# Fitting a nanobody to a retrotransposon gag domain

A flexible chain beside a helix poses two chemical problems for a binder. The chain exposes backbone groups that must trade water for new hydrogen bonds, while the helix at this site mixes charged side chains with greasy ones. The target was a retrotransposon gag domain-containing protein from Acereae, possibly a single domain of it.

Target sequence: MQTEVPEFQGSLQLEEFLEWVGIVEKILEFKKVPEREKVALVSTRLRGRAAAWWQQLKLTRNRSGKPKIFDWEKMKGKLHAEFLPHNFQRLMYQRLQNL

Starting nanobody: EVQLQASGGGLVQAGGSLRLSCAASGRTSGNYAMAWFRQAPGKEREFVTAIRWSSDKTSYTDSVKGRFTISRDNAKNTVYLEMNSLKPEDTAVYYCATKLSVDGGAGPNPSLYDYWGQGTQVTVSS

Predicted starting complex, target first:
């Protein structure tokens, strides 16, 4: 497999965001990316509004003395919080809990 | 930058077949989707088909379903359009296009696509 992670520009369409996350996770698993490298790899595929948001998040955390995010699950959590509408986050959570 | 080269067009009689190729070069990693569009003289460019790289999911405009098949080469960077049961109304310049982002999906709107090839002429005589 030579496909790299596609870009994400900050779409607020639930289906597009979830498709992108699914592709990311498939690629991270297929390439056996070490945990410490996952966040850096995924961040290179953020563009537009998504890139601006991620950069601002990193700057804010650094100014507050917070550790860098190296864990994919933590990065995924930040992505969900930013790119899913509030009510869709609740509906999404209910679906993952085997609604 | 991605460069796209469409080829394989030509003149064919109605009911015949052609296979188009679209070779991508330059920055080709991370493509989300590739699509074929076509433009007949005096008409607007219209969507024909698309394929998503990671899932191989395809979509087709109604007028070509069952006759056209999009596929990609596992050796990478090339998509094909196999056109069967060709009709005179399939006559057009066929363009391939690619997009790098998931945003907007692999939809039919040409503005979703980032890079375009020069096109290849397909002429179907009756």
């Amino acid at each position: 497999m030579q496909t790299e992670v596609p870009e994400f520009q900050g779409s607020l369409q639930l289906e597009e965001f979830l498709e992108w996350v699914g592709i990311v996770e498939k690629i991270l698993e297929f390439k056996k990316v070490p945990e410490r490298e996952k966040v850096a790899l995924v961040s290179t595929r953020l563009r537009g509004r998504a890139a601006a948001w991620w950069q601002q998040l990193k700057l804010t955390r650094n100014r507050s003395g917070k550790p860098k995010i190296f864990d994919w699950e933590k990065m995924k959590g930040k992505l969900h919080a930013e790119f899913l509408p509030h009510n869709f986050q609740r509906l999404m959570y209910q679906r993952l809990q085997n609604l | 930058e991605v460069q796209l080269q469409a080829s394989g067009g030509g003149l064919v009689q109605a009911g015949g077949s052609l296979r188009l190729s679209c070779a991508a070069s330059g920055r080709t990693s991370g493509n989300y989707a590739m699509a074929w569009f076509r433009q007949a003289p005096g008409k607007e460019r219209e969507f024909v088909t698309a394929i998503r790289w990671s899932s191989d999911k395809t979509s087709y405009t109604d007028s070509v379903k069952g006759r056209f098949t999009i596929s990609r080469d596992n050796a990478k960077n090339t998509v094909y359009l196999e056109m069967n049961s060709l009709k005179p109304e399939d006559t057009a310049v066929y363009y391939c296009a690619t997009k790098l982002s998931v945003d907007g999906g692999a939809g039919p709107n040409p503005s979703l696509y980032d890079y375009w090839g020069q096109g290849t002429q397909v002429t179907v005589s009756s």

All structures and binding outcomes described here were computed, not measured. Residues are numbered sequentially along each chain, without an antibody numbering scheme. Each trial mutated the parent sequence, meaning the best nanobody so far, and its mutations were kept only where stated.

## 1. Position 104

With serine in place of Gly104, computed binding went down. This CDR3 residue kept its backbone hydrogen bond to target Glu16, but in CDR1, Ser29 lost its hydrogen bond to target Glu4 and Arg27 no longer lay near target Arg45. The local contacts did not explain the decline.

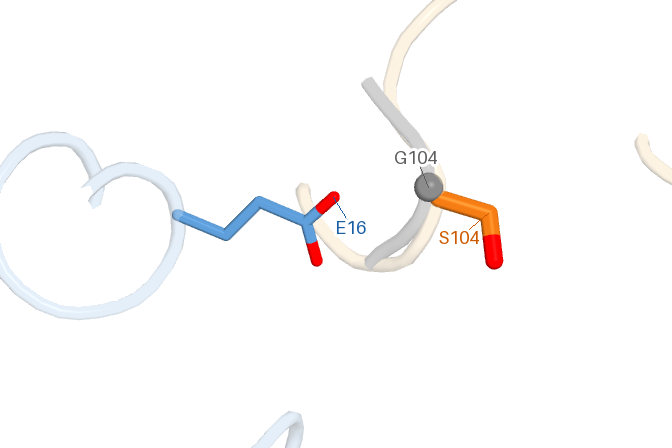
Serine in place of Gly104 beside target Glu16, with the old residue gray, the new one orange and the target blue. In every panel, a dashed line is a polar contact in that particular model; the text goes by what most predictions agree on, which may be fewer bonds.

## 2. Position 27

Lysine in place of Arg27 was predicted to be tolerated. The CDR1 arginine had sat near the like charge of target Arg45, whereas lysine made no steady contact. Neither this separation nor a new backbone hydrogen bond between nanobody Ser29 and target Glu4 brought a clear benefit.

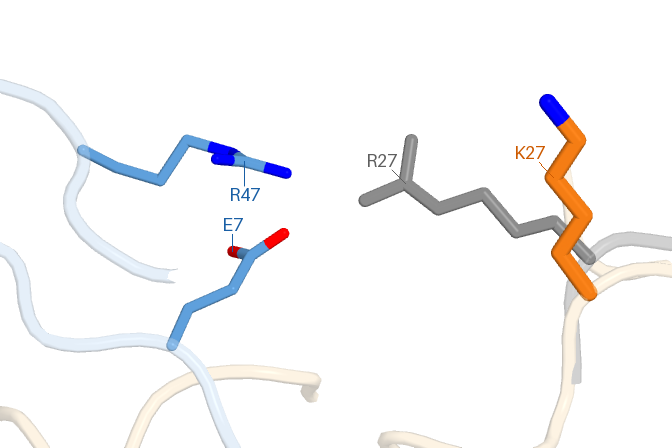
Lysine in place of Arg27, with target Glu7 and Arg47.

## 3. Positions 30 and 52

Serine in place of Gly30 and tyrosine in place of Arg52 left predicted binding essentially unchanged. Ser30 turned a glancing contact with target Arg45 into a hydrogen bond, while Tyr52 in CDR2 found no lasting partner. Nanobody Tyr32 stopped resting on target Ile23, perhaps offsetting the new bond.

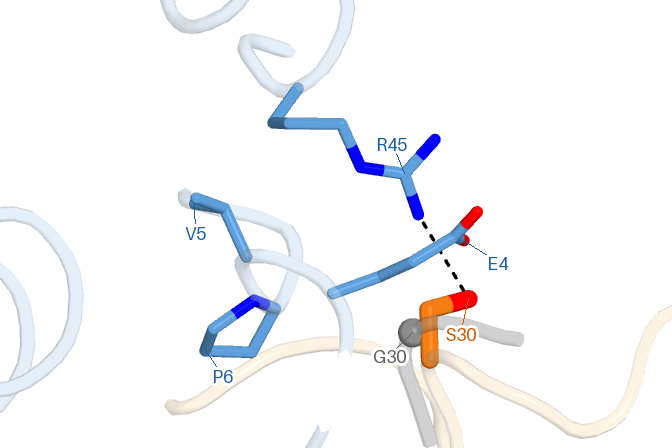
Serine in place of Gly30, with target Glu4, Val5, Pro6 and Arg45.

## 4. Positions 31 and 52

With leucine in place of Asn31 and threonine in place of Arg52, predicted binding was improved, and both entered the parent sequence. Unlike the asparagine, Leu31 made a backbone hydrogen bond to target Gln2. Thr52 had no steady contact, but target Glu19, which Arg52 had only brushed, gained a salt bridge with nanobody Lys57. Removing the long arginine may have made room for that lysine, though neither mutation was tested alone.

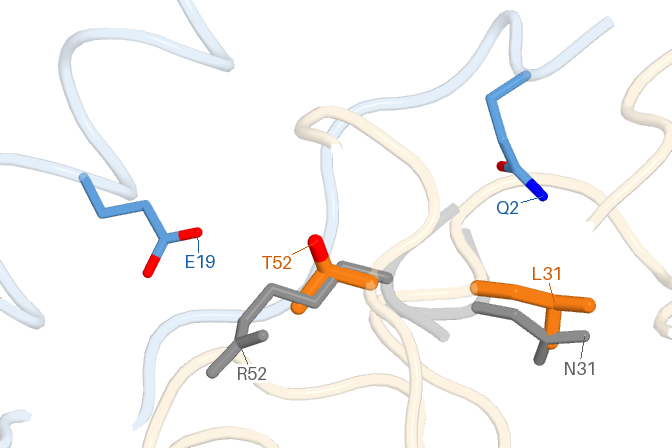
Leucine in place of Asn31 and threonine in place of Arg52, with target Gln2 and Glu19.

## 5. Position 101

Lysine in place of Ser101 was predicted to be severely damaging. The small CDR3 serine had lain against target Glu7 and Gln9, and the variant could not be placed confidently on the target. A nearby glutamate can make lysine look attractive, but the long side chain may not have fitted.

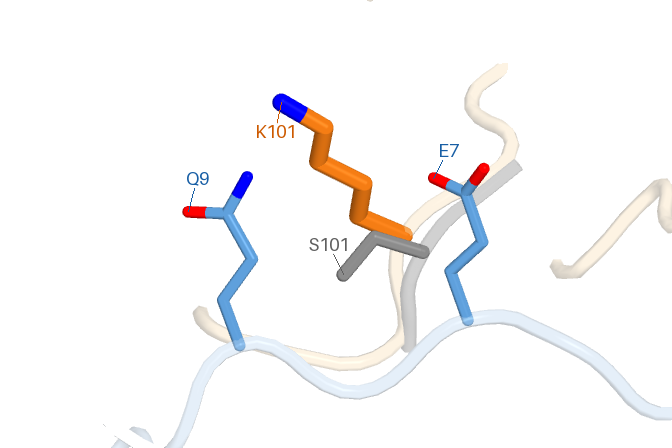
Lysine in place of Ser101, with target Glu7 and Gln9.

## 6. Positions 32 and 102

With isoleucine in place of Tyr32 and alanine in place of Val102, computed binding went down sharply, and no reliable complex emerged. Tyr32 had hydrogen-bonded to target Glu19 and leaned on target Ile23. Val102 had covered target Pro6 and Trp20 while pairing with the backbone of target Glu7. Losing either the tyrosine's ring and hydroxyl or the valine's nonpolar bulk could have been responsible.

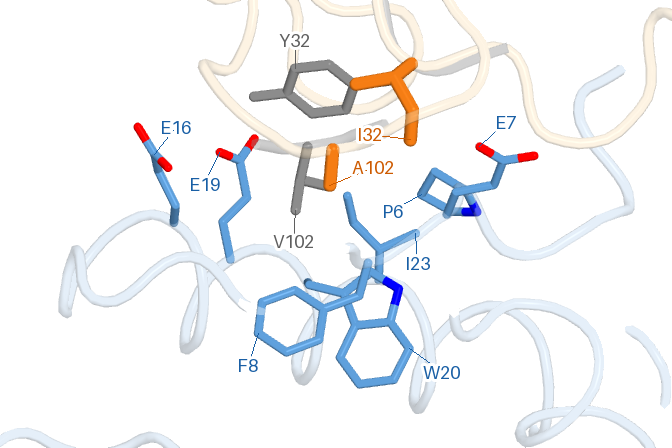
Isoleucine in place of Tyr32 and alanine in place of Val102, overlaid on the parent's pose near target Pro6, Glu19, Trp20 and Ile23.

## 7. Position 100

Phenylalanine in place of Leu100 left predicted binding about the same. The backbone hydrogen bond to target Glu7 survived, although leucine's packing there was lost, as were contacts from nanobody Thr28, Gly30 and Trp53 to target Gln2. This CDR3 position seemed to work mainly through its backbone.

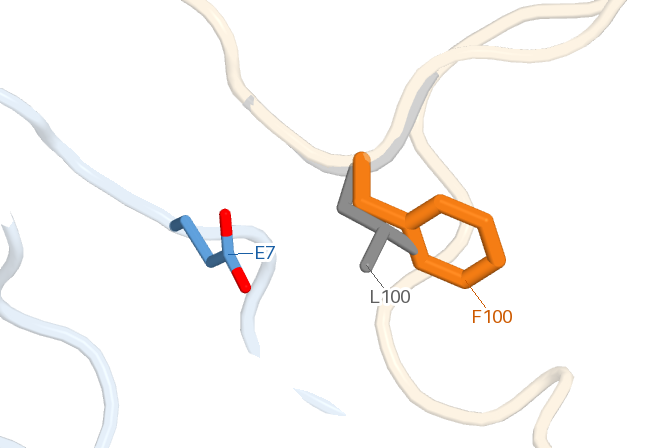
Phenylalanine in place of Leu100, with target Glu7.

## 8. Positions 54 and 104

Phenylalanine in place of Ser54 and alanine in place of Gly104 were together predicted to be tolerated. The CDR2 serine had touched only target Ile23, while the ring also reached target Gln2, Pro6 and Ile27. Ala104 kept the backbone bond to target Glu16, and nanobody Val102 shifted from target Pro6 to target Phe8 and Glu19. The broader packing produced no net gain.

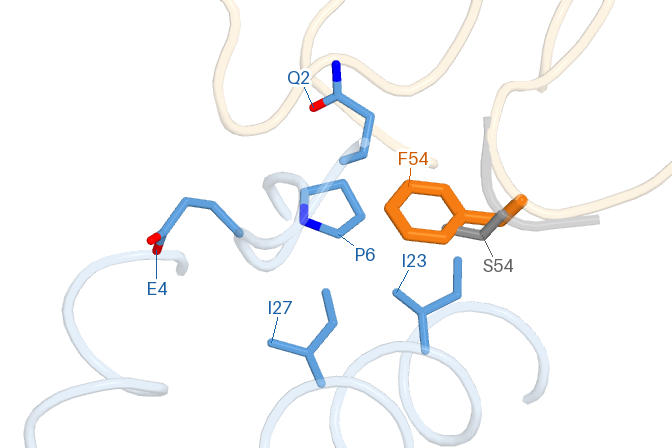
Phenylalanine in place of Ser54, with target Gln2, Pro6, Ile23 and Ile27.

## 9. Positions 32 and 102

With histidine in place of Tyr32 and isoleucine in place of Val102, predicted binding was far weaker, and the nanobody's placement became uncertain. Histidine may have been too short to reproduce tyrosine's bond to target Glu19, or isoleucine too large for valine's spot against target Pro6 and Trp20. Even related side chains differ in shape.

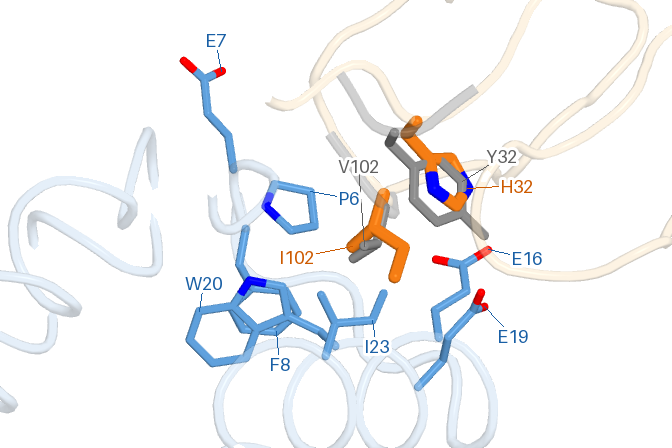
Histidine in place of Tyr32 and isoleucine in place of Val102, with target Pro6, Glu19, Trp20 and Ile23.

## 10. Positions 28 and 100

Histidine in place of Thr28 and arginine in place of Leu100 were predicted to be advantageous, and both were carried forward. His28 kept the backbone bond to target Gln2. Arg100 kept the backbone bond and packing with target Glu7, while nanobody Ser101 lost its contact there. Arginine's positive charge may have suited the acidic surroundings, but no salt bridge appeared, and the gain could not be assigned to either mutation.

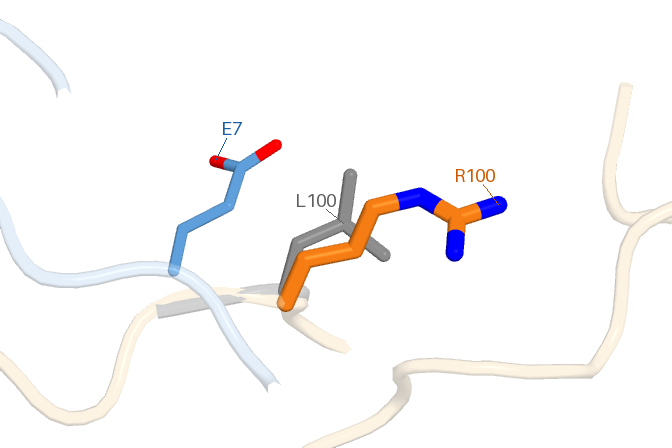
Arginine in place of Leu100, with target Glu7.

## 11. Positions 102 and 104

Arginine in place of Val102 and asparagine in place of Gly104 greatly reduced predicted binding, leaving no trustworthy arrangement of the proteins. A long, charged side chain probably suited target Pro6 and Trp20 poorly, and asparagine may have crowded the loop near target Glu16.

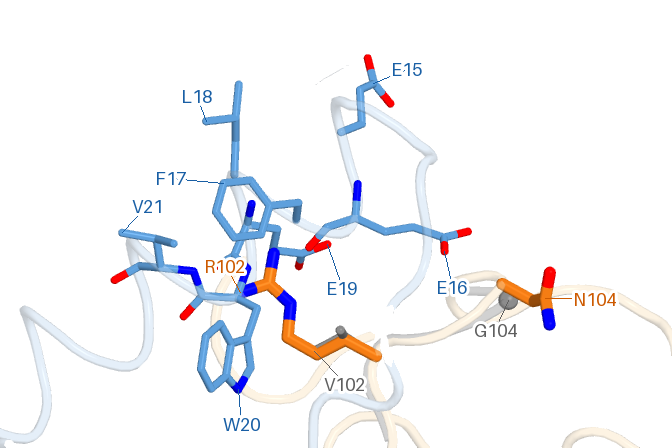
Arginine in place of Val102 and asparagine in place of Gly104, overlaid on the parent's pose near target Glu16, Glu19 and Trp20.

## 12. Positions 29 and 31

With threonine in place of Ser29 and glutamine in place of Leu31, computed binding went down steeply, and the complex could not be modelled with confidence. Ser29 had only grazed target Gln2, Thr3 and Glu4, and Leu31 had bonded to target Gln2 through its backbone. These contacts offered little explanation for so large a loss.

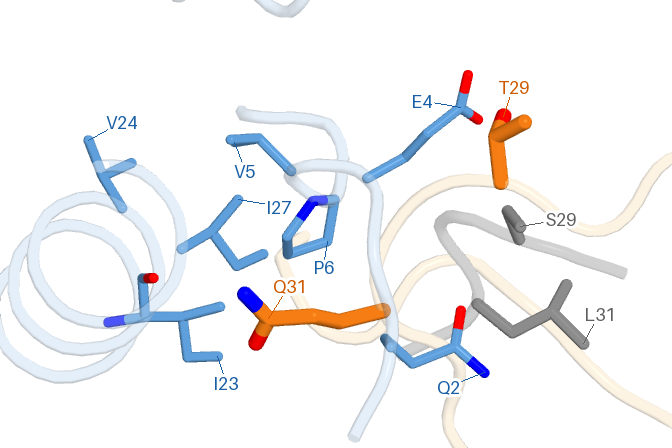
Threonine in place of Ser29 and glutamine in place of Leu31, overlaid on the parent's pose near target Gln2, Glu4 and Pro6.

## 13. Positions 102 and 103

Alanine in place of Val102 and glycine in place of Asp103 were predicted to be highly damaging, with no dependable binding geometry. Despite the like charge of target Glu16 nearby, Asp103 had nestled against target Phe8 and hydrogen-bonded to the backbone of target Gln9, Gly10 and Ser11. Trimming both side chains probably removed polar and nonpolar support together.

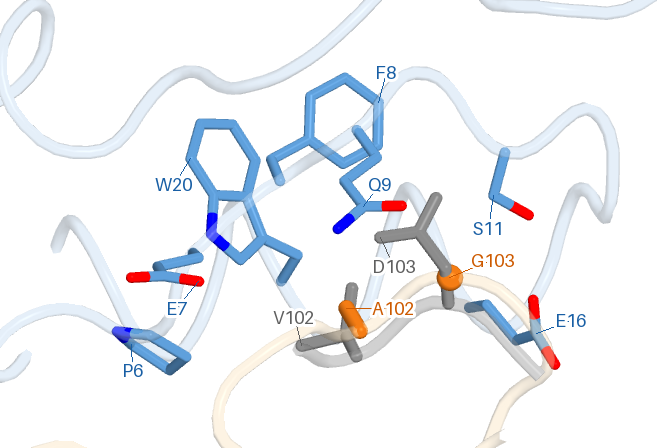
Alanine in place of Val102 and glycine in place of Asp103, with target Pro6, Gln9, Ser11 and Trp20.

## 14. Positions 103 and 104

With asparagine in place of Asp103 and leucine in place of Gly104, predicted binding was much weaker. Asn103 still bonded to the backbone of target Gln9 and Gly10 but lost target Phe8 and Ser11, while Leu104 retained the backbone bond to target Glu16. A neutral amide may hold this loop less well than a carboxylate, though leucine's bulk could also have contributed.

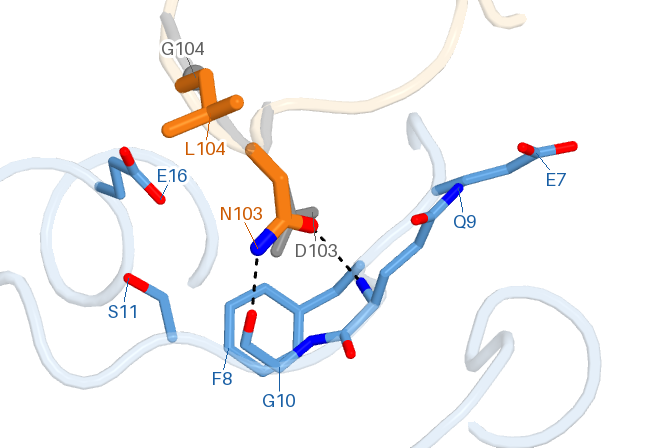
Asparagine in place of Asp103 and leucine in place of Gly104, with target Gln9, Gly10, Ser11 and Glu16.

## 15. Position 54

With phenylalanine in place of Ser54, computed binding went up, and the mutation joined the parent sequence. The ring again extended from target Ile23 to target Gln2, Pro6 and Ile27, probably shielding a largely nonpolar patch from water. Nanobody Leu31 also settled against target Gln2, and framework residues Asn74 and Asn77 hydrogen-bonded to the backbone of target Met1. In trial 8, Ala104 or the different parent sequence may have masked this benefit.

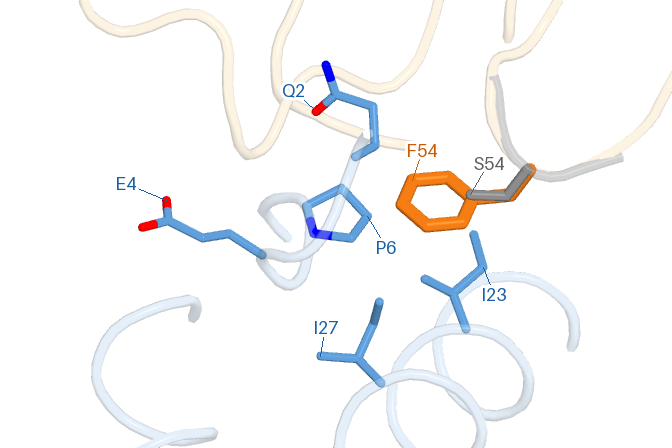
Phenylalanine in place of Ser54, among target Gln2, Glu4, Pro6, Ile23 and Ile27.

## 16. Positions 103 and 105

Proline in place of Asp103 and serine in place of Gly105 sharply reduced predicted binding, and no convincing complex was found. Gly105 had scarcely met target Glu16, so the likelier cause was proline, which restricts the backbone and lacks aspartate's carboxylate. An effect of serine on loop shape remained possible.

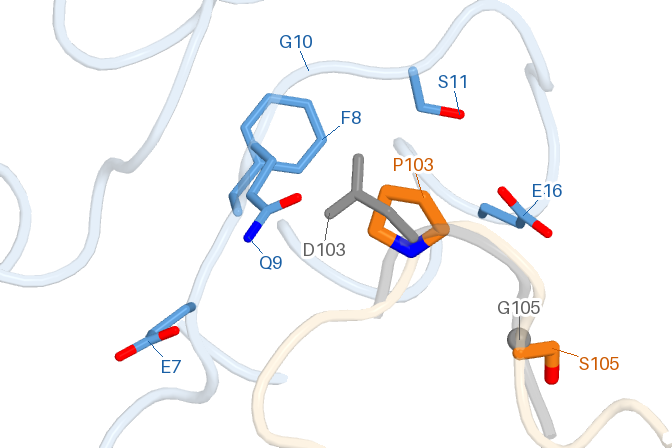
Proline in place of Asp103 and serine in place of Gly105, with target Gln9, Gly10, Ser11 and Glu16.

## 17. Positions 55 and 103

Arginine in place of Ser55 and phenylalanine in place of Asp103 were predicted to be very damaging. Arg55 in CDR2, like the serine, only skimmed target Glu19. Phe103 made none of aspartate's hydrogen bonds to the target loop, and nanobody Ser101 came away from target Gln9, suggesting that the trouble lay mainly in CDR3.

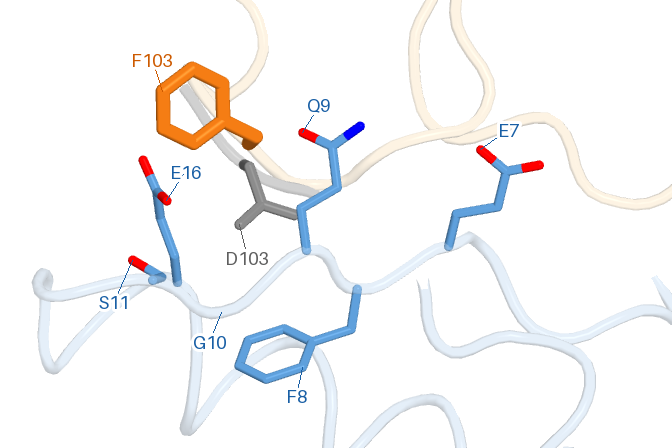
Phenylalanine in place of Asp103, with target Gln9, Gly10, Ser11 and Glu16.

## What the target asked of a binder

The best design came from trial 15 and carried His28, Leu31, Thr52, Phe54 and Arg100. Its modelled interface was confident, and its predicted binding was far stronger than at the start.

Final nanobody: EVQLQASGGGLVQAGGSLRLSCAASGRHSGLYAMAWFRQAPGKEREFVTAITWFSDKTSYTDSVKGRFTISRDNAKNTVYLEMNSLKPEDTAVYYCATKRSVDGGAGPNPSLYDYWGQGTQVTVSS

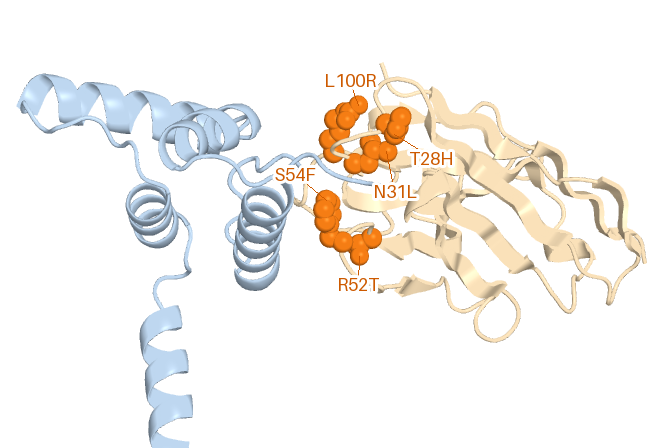
The final complex, with the target pale blue, the nanobody pale orange and the mutated side chains as orange spheres.

Along the target's flexible chain, the predictions favored backbone hydrogen bonds, from nanobody positions 28, 30 and 31 to target Gln2 and from positions 100 and 102 to target Glu7. Position 100 accepted varied side chains. Against the helix, they favored an aromatic ring at position 54 over target Ile23 and Ile27, with the nanobody's Tyr32 hydroxyl and Lys57 charge meeting target Glu19.

In CDR3, the predictions favored a small serine at 101, a compact nonpolar valine at 102, a backbone-binding aspartate at 103 and glycine at 104. They argued against lysine at 101, against pairing Thr29 with Gln31, and against replacing Tyr32, Val102 or Asp103. Every variant altering one of those three had far weaker predicted binding, although each carried a second mutation.